Researcher: The target is a STAS domain-containing protein from Streptomyces, possibly just one domain of it: MTVPGRGVLRVLRVAGEVDIDTAPVLQFALQQSVADRPHTTVVDLSALVFGDSSTLNALIRAHHRLPALVITGPLRPTVRRLFTLSGLEDFFTTAPDTGTVVKRVTAP

The starting binder is an antibody Fv: VH: QVQLQQPGAELVKPGASVRLSCKASGYTFTDYSIYWVRQRPGQGLQSIGGIEIAWDKKNFNERFKTKATLTVDKSSSIAYLQLNSLTSEDSAVYYCTRPGKDDDNTFEEYWGQGTLVTVSA VL: DIQMTQTTSSLSASLGDRVTISCRASQDLIGELNWYQQKPDGTVKLLIYYANNLRSGVSSRFSGSGSGTDYSLTIKNLEQEDIATYFCQQLFQYPYTFGGGTKLEIK

Predicted starting complex, target first:
């Protein structure tokens, strides 16, 4: 069953640094996905250089509000450590890369 | 209308296993998670774990990781909680829930009526 | 695990009163907290989601407030039907732990 205006997949590619000053941009993009309610939202962190608790908080809130949220890498080591040190390494649904998710959700 | 139907009670012997069912209706089953919560007599609510059905992502309270198994039957829209090696400490009411989403200024979370599991020799 | 503390386990109040039930978390929840009502028959209902949002169909006598580690549920104009146990639950990370509950009684 599909909702009118609802797509199958949206990919949010996150690049550079996300901290308290830039997290609102990420939050806004996630809110647009919440409003449009795609079946799957991918947050691709492969180009993320730096994140902090504001990054994780935005993702936690989106997790509860989206039909499905999938985090993709490959993650830079410092970003991977952010998830690990925060106790959130197993909290999110993950996939190795965005291509893997695209293949799964668009497969016949 | 959304419903989560659970059997009212289960009587089991110590050492046995039981599989509790939660039949979902009135919504697209795979669009939401199912979570399980227990309440022992006279005590508060305790999270057991849940499953994000579309991605088969299971999340457990570590205390229940060996006690409990979470599965679903997508074709019947039934979620299952299996409890192993039952003891009197497992006697409780077990609720299934479908968490809400923040959607159009509403938040529609649903709870089953609970299954009373009694472990008795 | 995030520890959720409701230090008041039982509360007595009169009809028409305003009562406030407190919940404290062991770490910042960023507003990812729900409030539930459990009637004596065991029925559990969501009242407040994400700290301060009233669920549709719940009386406006209920409200939620707080941020960070400290959250409150307020019931004004207390009615007989409000006799219940009230639980907070954090949704910041697994396991989604509950507070111990606050039992509300009418004196």
């Amino acid at each position: 069953m599909t909702v009118p205006g609802r797509g199958v997949l949206r990919v949010l590619r996150v690049a550079g640094e996300v901290d308290i000053d830039t997290a609102p941009v990420l939050q806004f993009a996630l809110q647009q996905s919440v409003a449009d309610r795609p079946h799957t939202t991918v947050v691709d962190l492969s180009a993320l250089v730096f994140g902090d608790s504001s990054t994780l908080n935005a993702l936690i809130r989106a997790h509860h509000r989206l039909p499905a949220l999938v985090i993709t890498g490959p993650l830079r080591p410092t970003v991977r450590r952010l998830f690990t040190l925060s106790g959130l390494e197993d909290f999110f649904t993950t996939a190795p890369d965005t291509g893997t998710v695209v293949k799964r959700v668009t497969a016949p | 209308q959304v419903q989560l139907q659970q059997p009212g009670a289960e009587l089991v012997k110590p050492g046995a296993s039981v599989r509790l069912s939660c039949k979902a209706s009135g919504y697209t089953f795979t669009d939401y998670s199912i979570y399980w919560v227990r309440q022992r007599p006279g005590q508060g609510l305790q999270s057991i774990g849940g499953i994000e059905i579309a991605w088969d992502k299971k999340n457990f309270n570590e205390r229940f990781k060996t006690k409990a198994t979470l599965t679903v039957d997508k074709s019947s829209s039934i979620a299952y909680l299996q409890l192993n090696s039952l003891t009197s400490e497992d006697s409780a009411v077990y609720y299934c829930t479908r968490p809400g989403k923040d959607d159009d200024n509403t938040f529609e979370e649903y709870w089953g009526q609970g299954t009373l599991v009694t472990v008795s020799a | 695990d995030i520890q959720m503390t409701q230090t008041t386990s039982s509360l007595s109040a009169s009809l028409g009163d305003r009562v406030t039930i407190s919940c404290r978390a062991s770490q910042d929840l960023i507003g990812e907290l729900n409030w539930y009502q459990q009637k004596p028959d065991g029925t559990v209902k969501l009242l407040i989601y994400y700290a301060n949002n009233l669920r549709s169909g719940v009386s406006s006598r209920f409200s939620g407030s707080g941020s960070g580690t400290d959250y409150s549920l307020t019931i004004k104009n207390l009615e007989q039907e409000d006799i219940a146990t009230y639980f907070c639950q954090q949704l910041f990370q697994y396991p989604y732990t509950f507070g111990g509950g606050t039992k509300l009684e009418i004196k």

Where do they meet?

Modeller: VH faces the target's strand residues T40, A68 and V70 and the nearby T93. VL lies against helical residues N57, I60, R61 and H64, and F91 in a loop. Numbering is sequential along each chain, and residues without a VH or VL label are the target's. Every structure and outcome here is computed, with no experimental confirmation. Each design is compared with the template, the best so far.

Researcher: Does VH W55Y/K101Y with VL Y50M/L91W improve complementarity?

Modeller: No, predicted binding is far worse. In the template, VH W55 of CDR-H2 covers T40, A68, V70, T93, V101 and R104, while VL Y50 and L91 rest against H64. The variant has no reliable pose, so both areas are suspects.

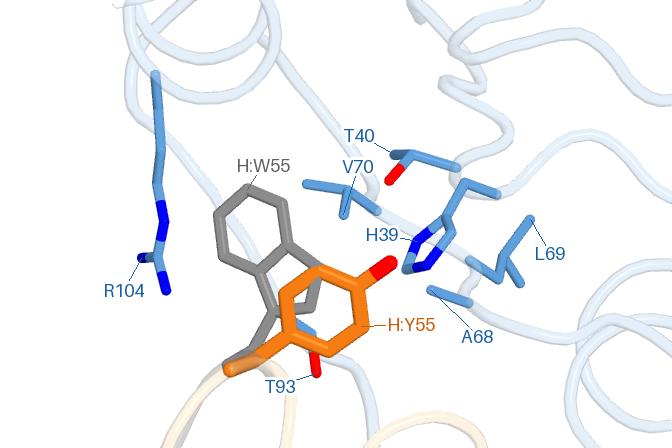
VH W55Y overlaid on the template's pose near T40, A68 and V70, with the old side chain gray, the new one orange and target residues blue. These views use one predicted model apiece and draw its polar contacts as dashes; the text counts only contacts that most of the models share.

Researcher: Does VH K101Y/D102E/D103R hold the target more firmly?

Modeller: No, about as firmly, the prediction says. These CDR-H3 positions previously made little contact. Now VH Y101 lies against R65, L66 and P67, and VH E102 makes a backbone hydrogen bond with R37. But VH R103 brings like charge close to R37, and VL E32 loses its salt bridge with R61. Gains and losses may cancel, and the template stays.

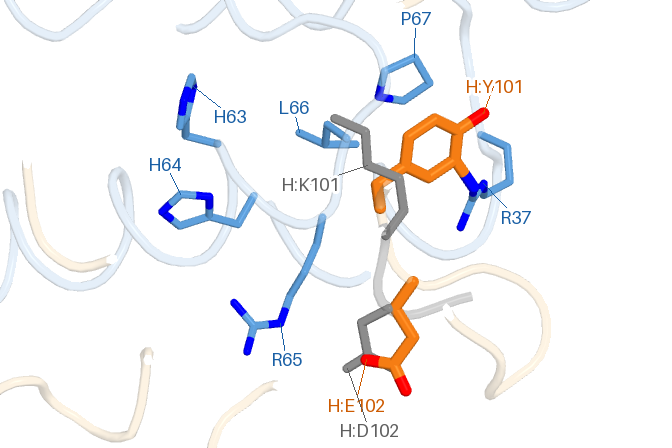
VH K101Y/D102E beside R37, R65, L66 and P67.

Researcher: Does VH Y32W impair binding?

Modeller: No, predicted binding improves, making this the new template. The CDR-H1 tyrosine only grazed R37, whereas tryptophan packs against both R37 and R65. A broad aromatic face suits arginine's flat, charged end, which probably outweighs VL L91 losing its packing on H64.

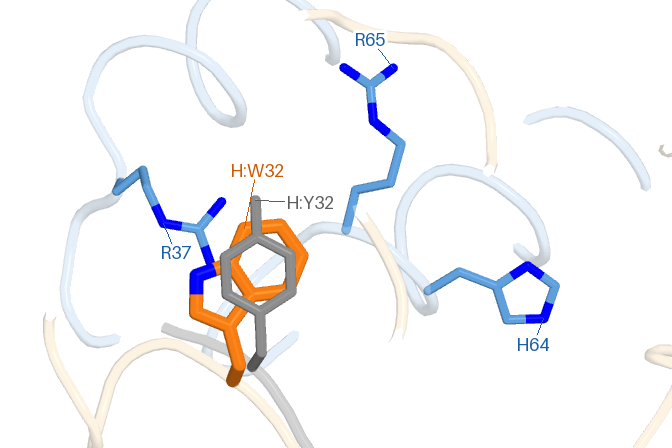
VH Y32W near R37 and R65, with the old binder overlaid on the new pose.

Researcher: Does VH K101S with VL L29I/Q93R improve the fit?

Modeller: Yes, modelled binding improves, and all three swaps carry forward. In CDR-L3, VL Q93 hydrogen-bonded to the G87 backbone and touched F91. Arginine trades that bond for packing on L88 and keeps F91. VH S101 just brushes R65, and dropping the lysine may ease repulsion there. VL position 29 makes no lasting contact either way, and VL Y50 loses its packing on H64. No swap can be credited individually.

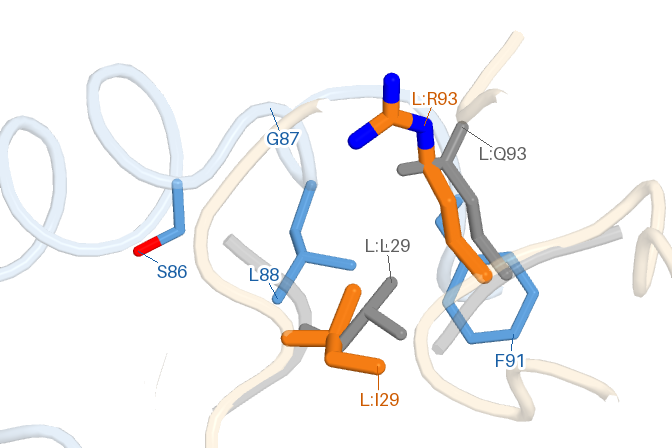
VL Q93R/L29I, with the target's L88 and F91.

Researcher: I'm curious whether VH D103R alone leaves the target bound more firmly.

Modeller: No, less firmly in the prediction. The aspartate lightly touched Q31 and R65. Arginine finds no stable partner, and VL I30 loses contact with S53. Positive charge plausibly suits this arginine-rich area poorly, though the earlier design containing this swap broke even.

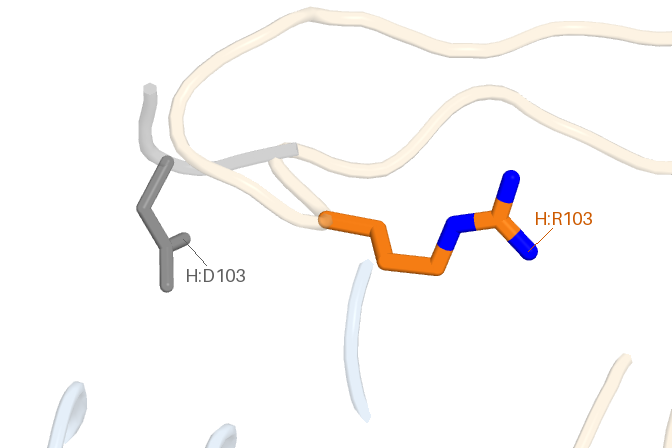
VH D103R, with the old binder overlaid on the new pose and no target residue close enough to draw.

Researcher: Does VL I30T impair binding?

Modeller: Yes, predicted binding is impaired. This CDR-L1 isoleucine lies along S53, L56 and N57. Threonine keeps the backbone hydrogen bond to N57 and adds another, but gives up the packing, and VL Y96 loses its bond to H64. Nonpolar coverage seems worth more here than an extra polar contact.

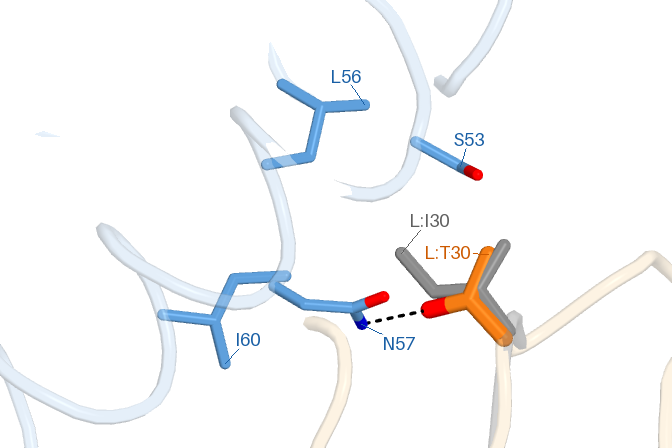
VL I30T beside S53, L56 and N57.

Researcher: Does VH Y35F/E52V with VL L91V improve complementarity?

Modeller: No, computed binding is far worse, with no dependable pose. In the template, VH Y35 grazes H63, VH E52 packs against A68, and the VL L91 backbone bonds to H64. The swaps remove polar groups and shorten side chains, but those modest contacts don't explain so large a loss.

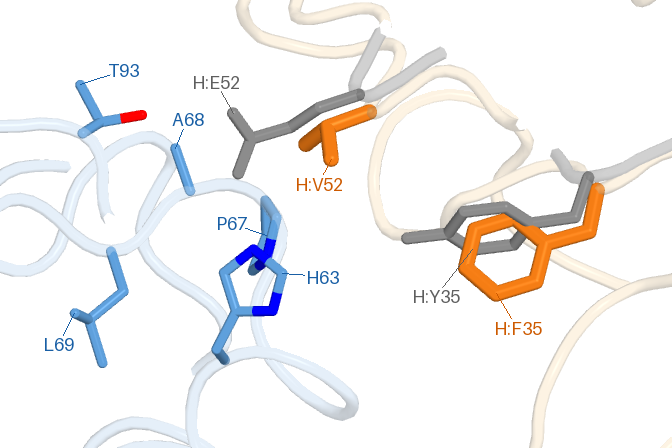
VH E52V/Y35F overlaid on the template's pose near H63 and A68.

Researcher: Is the target held more firmly with VH W55V/K57M and VL Y50E?

Modeller: No, far less firmly, by the prediction. Valine cannot match the reach of VH W55 or its hydrogen bond to T40. VH K57 bonds to T93 and the F91 backbone, which methionine cannot reproduce, and the VL Y50 ring that rests on R61 is gone. Without a trustworthy pose, any of these could be responsible.

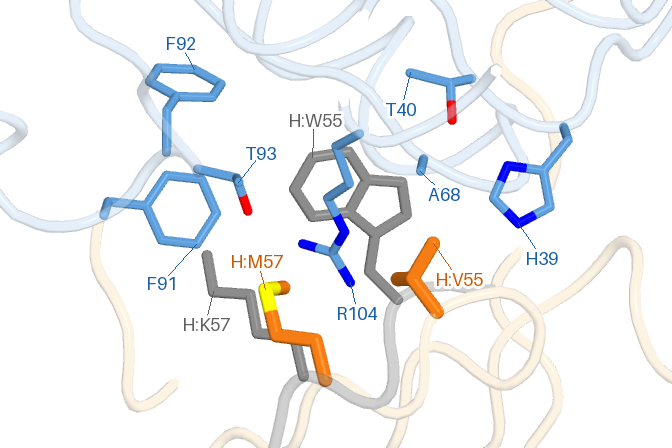
VH W55V/K57M overlaid on the template's pose near T40, F91 and T93.

Researcher: Does VL Y50M/R93Y/Y96G impair binding?

Modeller: Yes, predicted binding is greatly impaired, and the pose becomes uncertain. The template has VL Y50 on R61, VL R93 on L88 and F91, and VL Y96 hydrogen-bonded to H64. Glycine removes that last side chain entirely and may loosen CDR-L3, but the effects can't be separated.

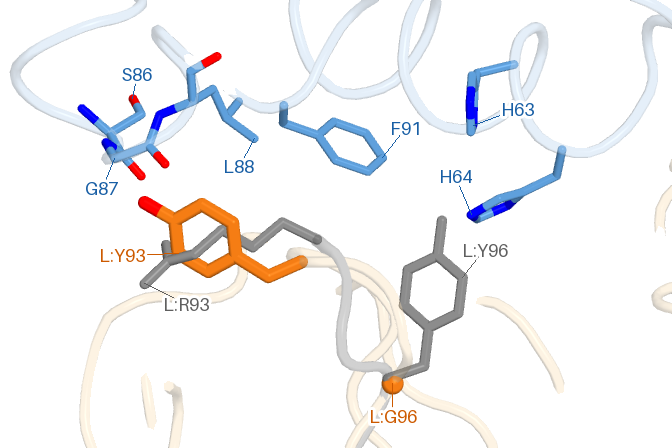
VL R93Y/Y96G overlaid on the template's pose near H64, L88 and F91.

Researcher: Does VH K57M by itself improve the fit?

Modeller: No, modelled binding is far worse, and this swap alone leaves no credible pose. Methionine has roughly lysine's length but lacks the amino group that can donate hydrogen bonds to T93 and the F91 backbone. That charged tip appears essential. Its loss could also account for the earlier result with VH W55V and VL Y50E.

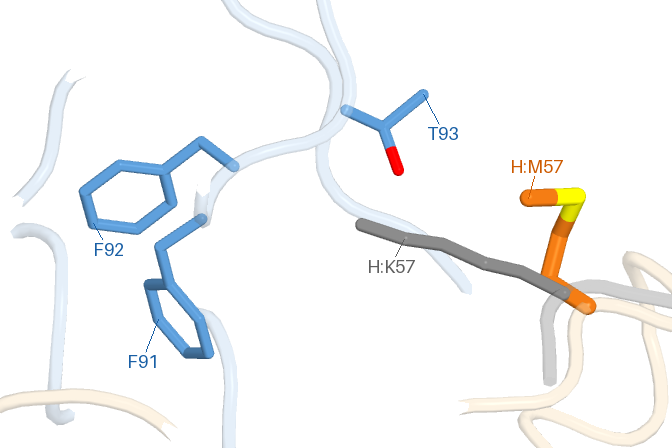
VH K57M overlaid on the template's pose beside F91, F92 and T93.

Researcher: I'd like to know whether VH W32Y/S101T with VL F92I/R93K grips the target more firmly.

Modeller: No, less firmly, as predicted. VH Y32 keeps R37 but loses R65, and VL I92 keeps I60 and L88 but loses S86. VL K93 retains its packing and adds a bond to the G87 backbone, while VH T101 still only brushes R65. Trimming the aromatics is the likeliest cost, consistent with the earlier gain from tryptophan.

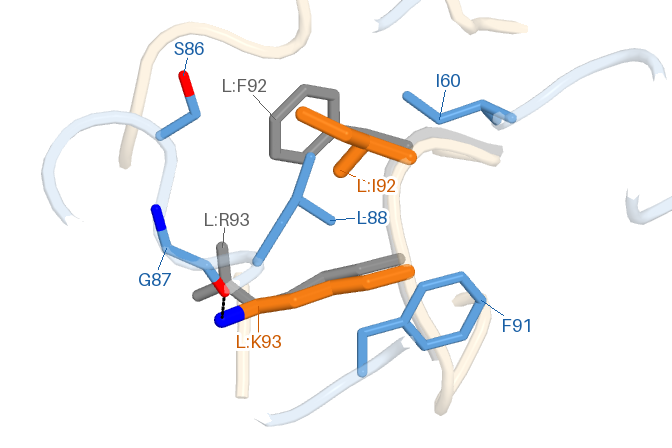
VL F92I/R93K beside I60, S86, G87, L88 and F91.

Researcher: Does VH W55N with VL I30L/G31T impair binding?

Modeller: Yes, predicted binding falls sharply, and no pose is convincing. Asparagine can hydrogen-bond but cannot cover the strand surface as VH W55 does. The VL swaps also reshape CDR-L1, where VL I30 meets the helix and VL G31 grazes R61, so the blame may be shared.

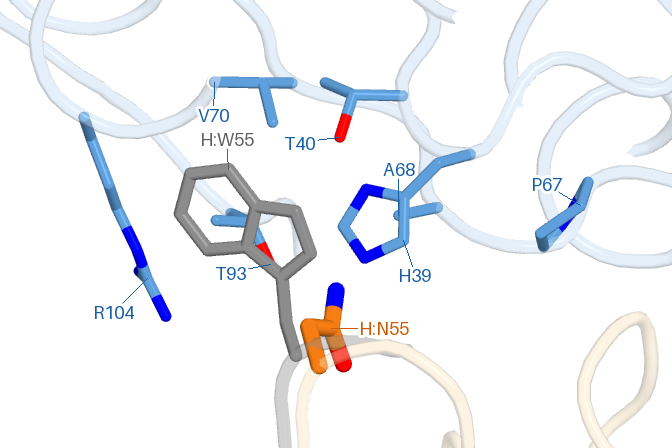
VH W55N overlaid on the template's pose near T40, A68 and V70.

Researcher: Does VH T30E/P99Y/D102E/D104P improve complementarity?

Modeller: Yes, computed binding improves, and this becomes the template. VH D102 only skimmed R65. The longer glutamate forms a salt bridge with R37, packs against V34 and R37, and makes a backbone bond with Q31. VH P104 rests on Q31, where aspartate had no steady contact. VH E30 and Y99, like their predecessors, only graze P67 and H64 respectively.

VH S101 and T106 also gain backbone bonds with R65, and VL Y50 replaces VL Y96 in bonding to H64. CDR-H3 seems better seated, but the credit belongs to the set, since VH D102E also appeared in a design that only broke even.

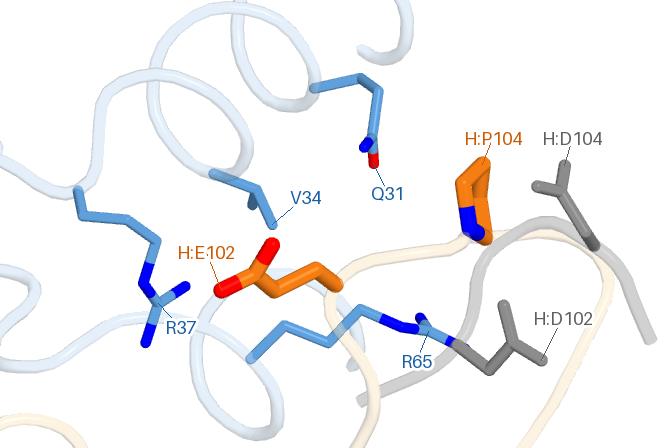
VH D102E/D104P near Q31, V34 and R37, with the old binder overlaid on the new pose.

Researcher: On this template, does VL I30T leave the target bound more firmly?

Modeller: No, far less firmly in the model. Threonine touches only N57, losing S53, L56 and isoleucine's backbone bond. The VH S101 bond to R65 and VL R93 packing on G87 also disappear. On both templates, the smaller polar residue seems to leave this helix poorly covered.

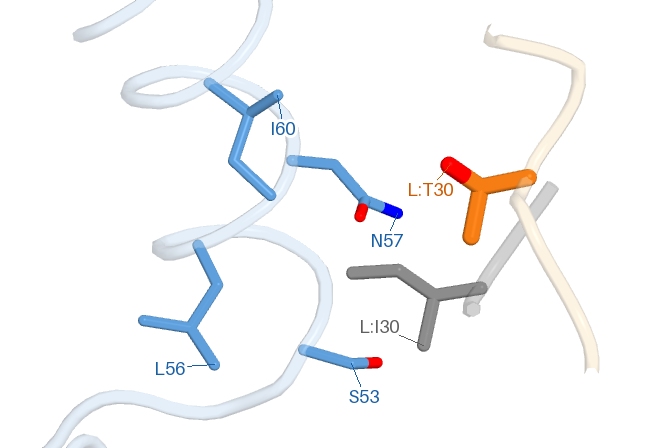
VL I30T next to S53, L56, N57 and I60.

Researcher: Does VH W32T impair binding?

Modeller: Yes, predicted binding is impaired. Threonine maintains contact with neither R37 nor R65. CDR-H3 rearranges its contacts: VH G100 and S101 gain backbone bonds with H64 and R37, and VH P104 takes over V34 from VH E102, while the VH S101 bond to R65 goes. That apparently fails to replace the large ring.

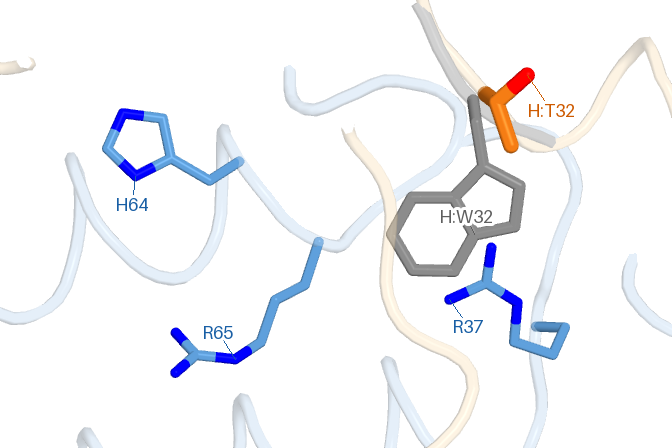
VH W32T near R37, H64 and R65.

Researcher: Which design comes out best overall?

Modeller: The one carrying VH T30E/Y32W/P99Y/K101S/D102E/D104P and VL L29I/Q93R. It has a confidently modelled interface and is predicted to bind far better than the start.

Its sequence is: VH: QVQLQQPGAELVKPGASVRLSCKASGYTFEDWSIYWVRQRPGQGLQSIGGIEIAWDKKNFNERFKTKATLTVDKSSSIAYLQLNSLTSEDSAVYYCTRYGSEDPNTFEEYWGQGTLVTVSA VL: DIQMTQTTSSLSASLGDRVTISCRASQDIIGELNWYQQKPDGTVKLLIYYANNLRSGVSSRFSGSGSGTDYSLTIKNLEQEDIATYFCQQLFRYPYTFGGGTKLEIK

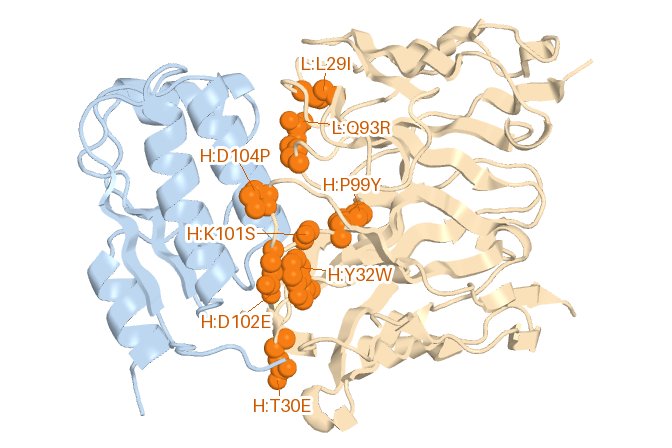
The final complex, with the target pale blue, the binder pale orange and side chains that differ from the start as orange spheres.

Researcher: What does this target want from a binder?

Modeller: The predictions favor tryptophan at VH 32 against R37 and R65, lysine at VH 57 bonding to T93 and the F91 backbone, and nonpolar isoleucine at VL 30 along S53, L56 and N57. Single swaps support each of these.

Combined swaps suggest keeping tryptophan at VH 55 over the strands, aromatics at VL 50, 92 and 96, and a long side chain at VL 93 against F91. Acidic residues complement the target's arginines, with VH D31 meeting R6 and R37, VH E102 meeting R37, and VL E32 meeting R61.

The predictions argue against shrinking the large packing residues, putting threonine at VL 30, removing the charged tip of VH K57, or placing arginine at VH 103.